Mutations in a nanobody designed against a Litoribacter AAA family ATPase

The target, an AAA family ATPase from Litoribacter: MLIMVSGLPGTGKSYFASRLSQRLGAVYINSDAVRRELGAMGKYTDEVKYTVYEEMFHRCKIALKAGKCVVADATFHKKKNREAFILWTRNNNIPIIILEVFASEEIIRKRLSKPRTYSEADWDVYLKLKDEREPFEVKHQKLESSSNNINFMLEKAHHIIEASHEYKAN

The starting nanobody, numbered sequentially along its chain: QVQLVESGGGLVQAGGSLRLSCAASGIIDSKMAYAWYRQDPGKQRALVARIYGNGIALYDDSVKGRFTISRDNAKNTVHLQMNSLKPEDTAVYYCNAADFEKGAEYWGQGTQVTVSS

This is the structural model for those sequences.
């Protein structure tokens, strides 16, 4: 099963995704960590962004073919960067769940004013990515991040995942 | 649709060097990623190095500083320069090509590298 965790910077996406992967015993693949491993920190051209998603995709395929659960954590805000994941899982009869994490802009702005381990994003980057965002054209679920609600988010995600195991979808 | 042919394998003493080559033919896209994998007896193939269309390269930790992956888009060739070889580098080495948009992968037949003490 592939769990795609999407969200703009400052939404708490990576905190949620890392905790979800730990609960599931899933392979955790984070775009900012991959960017660092590629030596591409500070490089945000469309070509470099696309390469980060290419490497994430390779890692996802290897783990999914080995029968492991995967949590893929990136903004996934543009269709060209997420479409291959969706199409490949469908063509290989691998279940995919798309979780979009969001938060109020007040919360996002406060979070982005502080240093973060996996992200170089600030408020201006958030505004740019928000403007560039392309809606998902496929079934997906939204999860609100707020103060002190991580356990509620994890319980909701777990319920969504369990419900999907009883449902055969292409 | 894509065919990959490896060459350059063989027997070498520890501390020596080898250069693997991979010729790609068929329907080739400059955006394709190329990689070298290796397989120890009884194990699954493991990534050694990958190079993307934009020249970004990734290496397994065990080969960093000793191996260099490169590509020549004009000749559709990929190379793995292997320096300071160790007996632990003994394996069958496979060339791989991948198309992200199509989700497709292609493999060569493999070439044996043997590093003697």
């Amino acid at each position: 099963m592939l769990i795609m965790v999407s969200g703009l910077p400052g939404t708490g996406k990576s905190y949620f995704a890392s905790r979800l992967s730990q609960r599931l015993g899933a392979v955790y693949i984070n775009s900012d960590a991959v960017r660092r491993e590629l030596g591409a920190m500070g490089k945000y051209t469309d070509e470099v962004k696309y390469t980060v998603y290419e490497e994430m995709f390779h890692r996802c395929k290897i783990a999914l073919k080995a029968g492991k659960c995967v949590v893929a954590d990136a903004t996934f805000h543009k269709k060209k960067n997420r479409e291959a994941f969706i199409l490949w899982t469908r063509n290989n009869n691998i279940p995919i769940i798309i979780l979009e994490v969001f938060a109020s802009e007040e919360i996002i702005r406060k979070r982005l004013s502080k240093p973060r381990t996996y992200s170089e994003a600030d408020w201006d980057v958030y505004l740019k990515l928000k403007d560039e965002r392309e809606p998902f054209e496929v079934k997906h679920q939204k999860l609100e991040s707020s103060s002190n609600n991580i356990n509620f988010m994890l319980e909701k995600a777990h319920h969504i995942i369990e419900a999907s195991h009883e449902y055969k979808a292409n | 649709q894509v065919q990959l042919v490896e060459s350059g394998g063989g027997l070498v003493q520890a501390g020596g060097s080898l250069r693997l080559s991979c010729a790609a033919s068929g329907i080739i896209d400059s955006k394709m990623a190329y990689a070298w994998y290796r397989q120890d007896p009884g194990k699954q193939r493991a990534l050694v190095a990958r190079i993307y269309g934009n020249g970004i390269a990734l290496y397994d930790d065990s080969v960093k500083g000793r191996f260099t992956i490169s590509r020549d888009n004009a000749k559709n060739t990929v190379h793995l320069q292997m320096n300071s070889l160790k007996p632990e580098d003994t394996a069958v080495y496979y060339c791989n090509a991948a198309d992200f948009e199509k989700g497709a992968e292609y493999w060569g037949q493999g070439t044996q590298v043997t590093v003697s003490s």

Every structure and every verdict on binding here came from prediction, not measurement.

1. The Y52N mutation, in the binder's CDR2, sharply decreased predicted affinity relative to the starting design. Y52 had rested against target T51, E54, E55 and H58 and formed hydrogen bonds with E55, including its backbone. The variant could not be placed reliably, but asparagine was presumably too small to cover this helical surface. The starting design remained the running best.

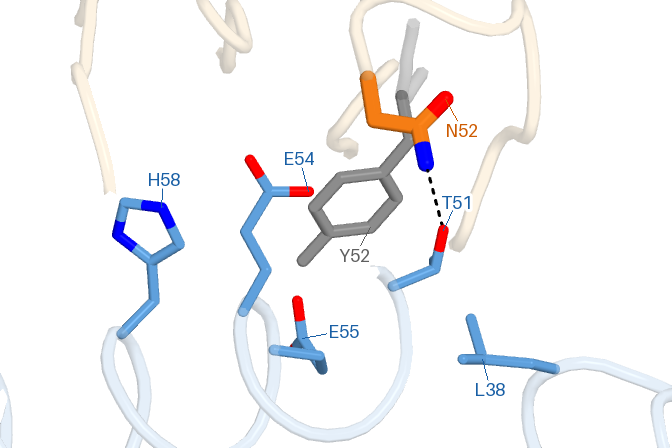
Y52N is shown with the old side chain in gray, the new one in orange, and target L38, T51, E54, E55 and H58 in blue. Dashes in these pictures mark polar contacts in a single prediction; the discussion ignores those that don't recur across predictions.

2. With Y52P and L58F together in CDR2, the modelled interaction suffered badly. Binder L58 had touched target L38 and E55, next to the surface covered by Y52. No dependable structure emerged to show any new contacts. Proline lacks tyrosine's aromatic ring and hydroxyl and constrains the backbone, a plausible cause, although its effect could not be separated from that of L58F. Neither mutation was kept.

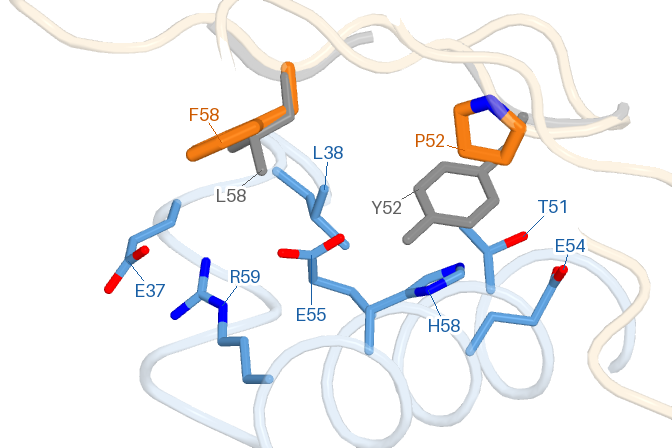
Y52P and L58F are laid onto the earlier design's pose, near target L38, T51, E54, E55 and H58.

3. With E101A and E105D installed in CDR3, the nanobody was predicted to be a superior binder. Position 101 only grazed target Y50, before and after, while the salt bridge from position 105 moved from target K65 to K61. The shorter aspartate may have suited K61, and removing E101 may have eased repulsion from an acidic target helix. Neither was tested alone, and both entered the running best.

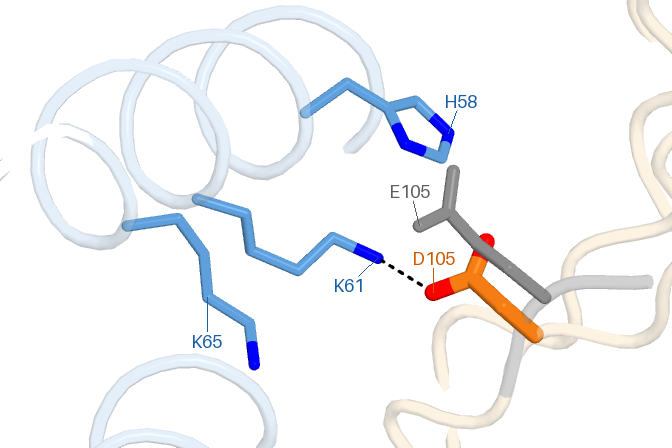
E105D is shown with target H58, K61 and K65.

4. The F100R variant, altered in CDR3, was computed to bind far worse than the running best. F100 had nestled among target Y50, Y53, E54, F57, A84 and F85, a largely hydrophobic pocket formed by two helical stretches. Arginine still lay against Y50 and E54 and formed salt bridges with target E47 and E54, while the backbone of binder G103 gained a hydrogen bond to target K61. These polar gains apparently could not pay for leaving the rest of the pocket, and F100 stayed.

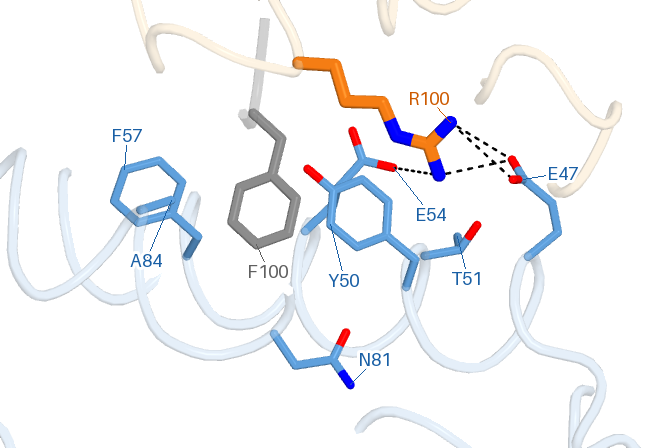
F100R is shown with target E47, Y50, E54, F57 and A84.

5. The CDR2 mutation L58Q decreased predicted affinity relative to the running best. Glutamine preserved leucine's contact with target L38 and added a hydrogen bond to the backbone of target E37, but binder R50 lost its salt bridge to target E55. The new bond may not have offset that loss and the cost of desolvating an amide. The mutation was discarded.

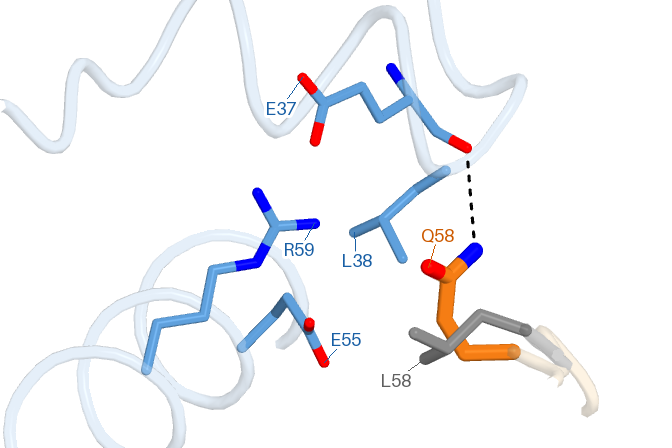
L58Q is shown with target E37, L38, E55 and R59.

6. When F100H and D105V were combined in CDR3, the computed interaction suffered severely. The mutations removed both the phenyl ring in the pocket and the carboxylate paired with target K61, and the resulting complex was too uncertain to interpret. Either loss could have contributed, and the running best stood.

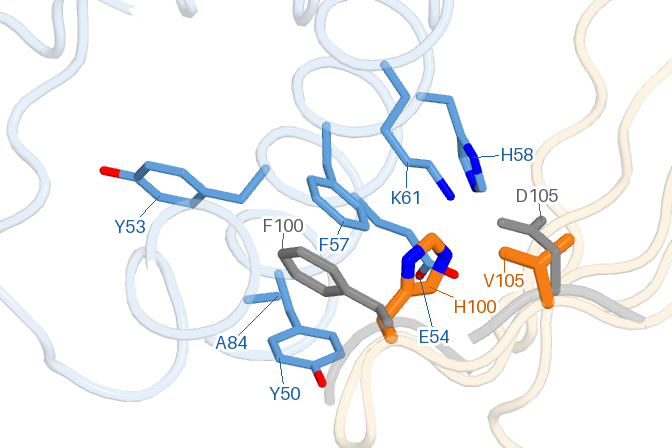
F100H and D105V are laid onto the earlier design's pose, near target Y50, Y53, F57 and K61.

7. With F100H and D105S installed, the nanobody was predicted to be a far inferior binder, again without a trustworthy placement. Polar serine, like valine, could not supply a salt bridge to target K61. Suspicion also fell on the shared histidine, smaller and more polar than phenylalanine, but both variants lacked D105, so neither isolated it. This pair was also dropped.

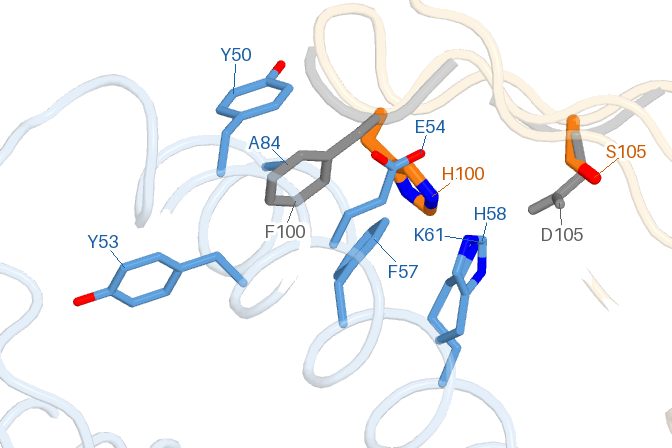
F100H and D105S are laid onto the earlier design's pose, near target Y50, Y53, F57 and K61.

8. The F100L variant was expected to bind much worse than the running best. Leucine reached target Y50, E54, F57 and A84 but lost phenylalanine's contacts with Y53 and F85. Hydrophobicity alone therefore seemed insufficient, with the pocket preferring the length and flat face of a phenyl ring. F100 was retained.

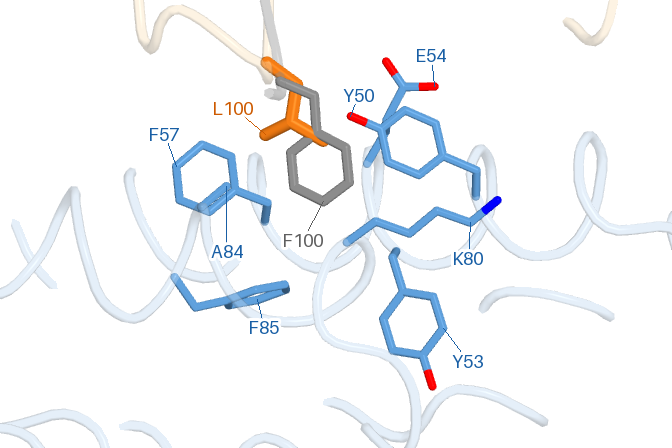
F100L is shown with target Y50, Y53, E54, F57, A84 and F85.

9. The Y52R mutation in CDR2 greatly decreased predicted affinity. Tyrosine had lain across target T51, E54 and E55, hydrogen bonding to E55, whereas the arginine variant found no convincing orientation. Although a cation might complement those glutamates, the ring's fit probably mattered more than charge. The running best kept Y52.

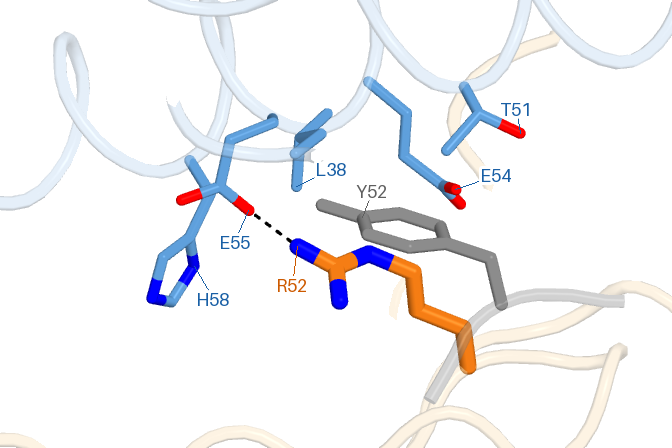
Y52R is shown with target T51, E54, E55 and H58.

10. With N54D in CDR2, the modelled interaction suffered. Aspartate preserved asparagine's hydrogen bond to target T51 but lost its contact with target E47. Because the two side chains are nearly identical in shape, repulsion from that glutamate was a likely explanation. N54 stayed.

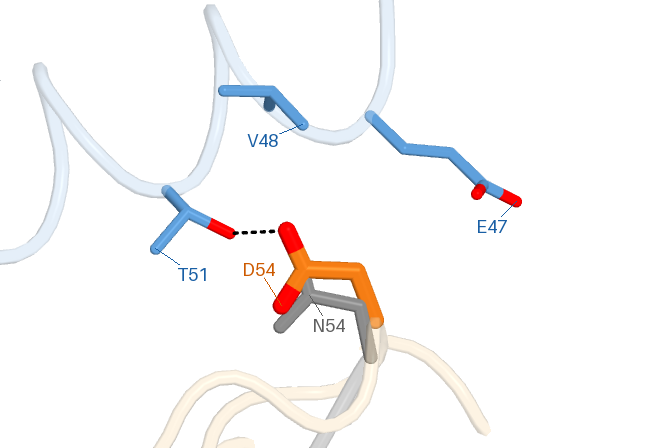
N54D is shown with target E47, V48 and T51.

11. With A33S installed in CDR1, the nanobody was predicted to be a superior binder. Alanine had merely brushed target E54 and H58, whereas serine formed a hydrogen bond to E54. A small donor apparently suited this carboxylate, and the gain came despite loss of the salt bridge between binder R50 and target E55. A33S joined the running best.

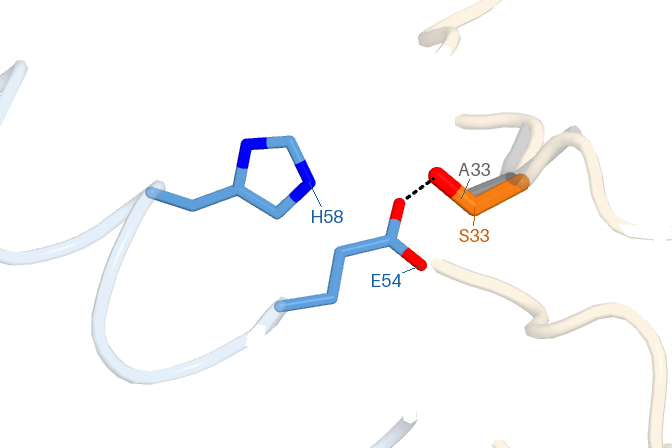
A33S is shown with target E54 and H58.

12. The CDR3 variant F100K was computed to bind far worse. Lysine kept phenylalanine's contacts with target Y50, Y53, E54, F57 and A84, lost F85, and formed a hydrogen bond to the backbone of target K80. Binder R50 also regained its salt bridge to target E55. Touching much the same residues was not enough, probably because a flexible, charged chain was a poor match for their mostly nonpolar surfaces. The running best was unchanged.

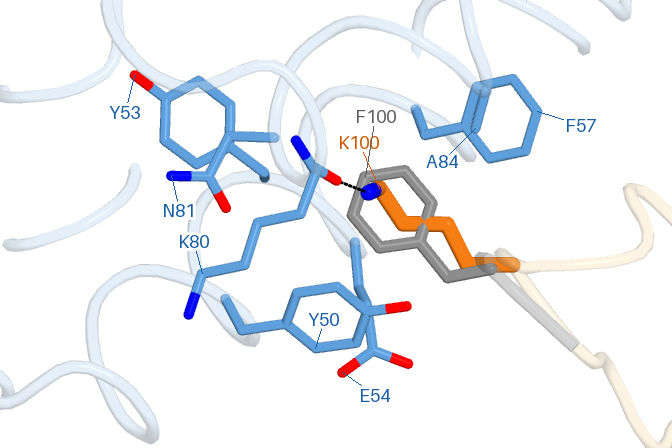
F100K is shown with target Y50, Y53, F57, K80 and A84.

13. A57T and L58K in CDR2, together with G103A in CDR3, increased predicted affinity relative to the running best. T57 lightly touched target L38, where alanine had made no consistent contact. K58 gave up leucine's contact with L38 but stayed against target E55 and formed a salt bridge with it, despite the like charge of target R59 nearby. Where G103 had only skimmed target F57, A84 and W88, alanine settled against these and L87, plausibly filling a hydrophobic gap with its methyl group. Binder I56 also gained contact with target T51. No mutation could be credited individually, and all three were carried forward.

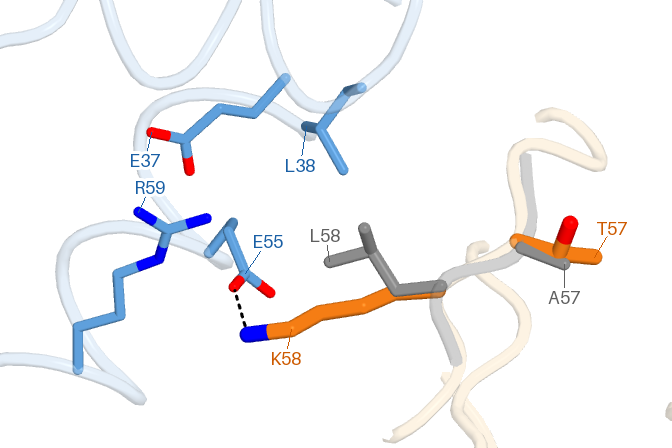
L58K and A57T are shown with target E37, L38, E55 and R59.

14. When Y52H and K58L in CDR2 were combined with A103M in CDR3, the predicted interaction suffered. Histidine retained tyrosine's contacts except with target H58 and added a hydrogen bond to target E54. L58 touched target E37, L38 and E55, and the salt bridge to E55 passed from binder K58 to R50. Methionine met the same target residues as alanine, while the backbone of binder A101 lost a hydrogen bond to target Y50. The smaller ring at 52, the lost charge at 58 or crowding at 103 could each have contributed. None was kept.

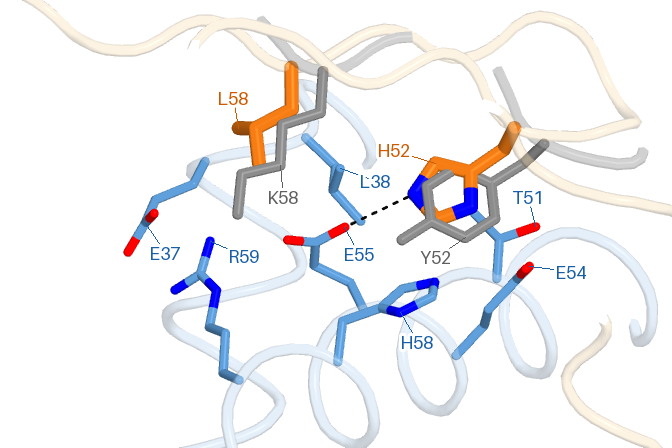
Y52H and K58L are shown with target E37, L38, T51, E54, E55 and H58.

15. With I56Y in CDR2 and F100L in CDR3 installed, the nanobody was predicted to be an inferior binder. Y56 kept isoleucine's contact with target T51 but exchanged target L38 for the loop residue A40. L100 reached target Y53 this time but still missed F85. Its earlier result made F100L the likelier cause, although the effect of I56Y remained unknown. The running best stood.

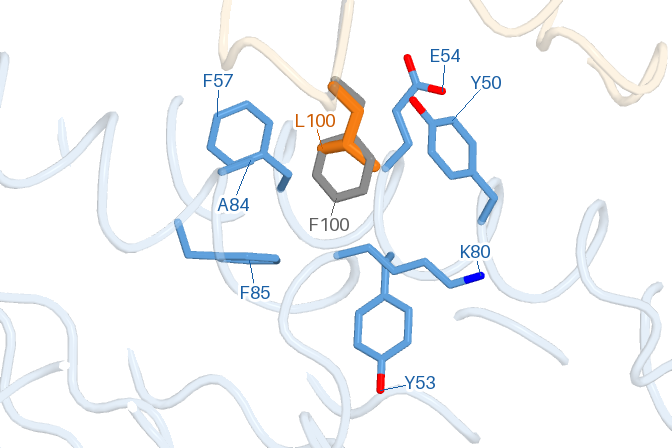
F100L is shown with target Y50, Y53, F57, A84 and F85.

The best design overall was variant 13, carrying A33S, A57T, L58K, E101A, G103A and E105D. It was predicted to bind far better than the starting nanobody, through a confidently modelled interface.

Its sequence: QVQLVESGGGLVQAGGSLRLSCAASGIIDSKMSYAWYRQDPGKQRALVARIYGNGITKYDDSVKGRFTISRDNAKNTVHLQMNSLKPEDTAVYYCNAADFAKAADYWGQGTQVTVSS

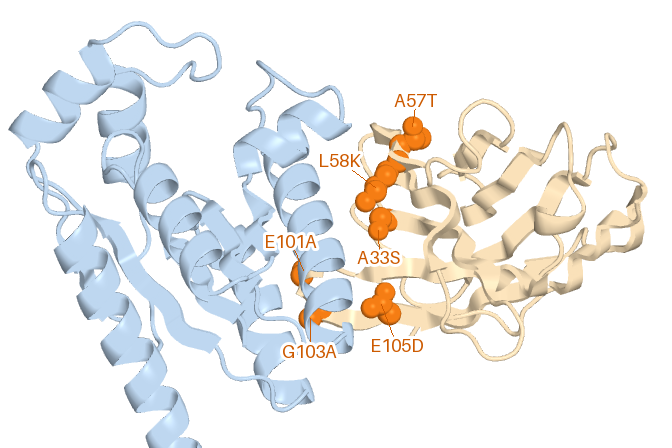
The final complex is shown with the target in pale blue, the binder in pale orange, and side chains that differ from the start as orange spheres.

Against this target, the predictions favored two aromatic anchors on the binder: F100 in the pocket lined by target Y50, Y53, F57, A84 and F85, and Y52 across target T51, E54, E55 and H58. Around them, the preferred design placed compact nonpolar side chains, with A103 against target F57, A84, L87 and W88, and I56 against target L38 and T51. Neutral hydrogen bonding groups suited the acidic helix, with binder S33 meeting target E54 and binder N54 meeting target T51. Salt bridges from binder K58 to target E55 and from binder D105 to target K61 belonged to favored combinations, as did A103, although none was tested alone.

The predictions disfavored charged or aliphatic replacements for binder F100, every tested variant lacking Y52, an acid at binder position 54 and glutamine at 58. Extra hydrogen bonds or salt bridges did not rescue any variant that gave up either anchor.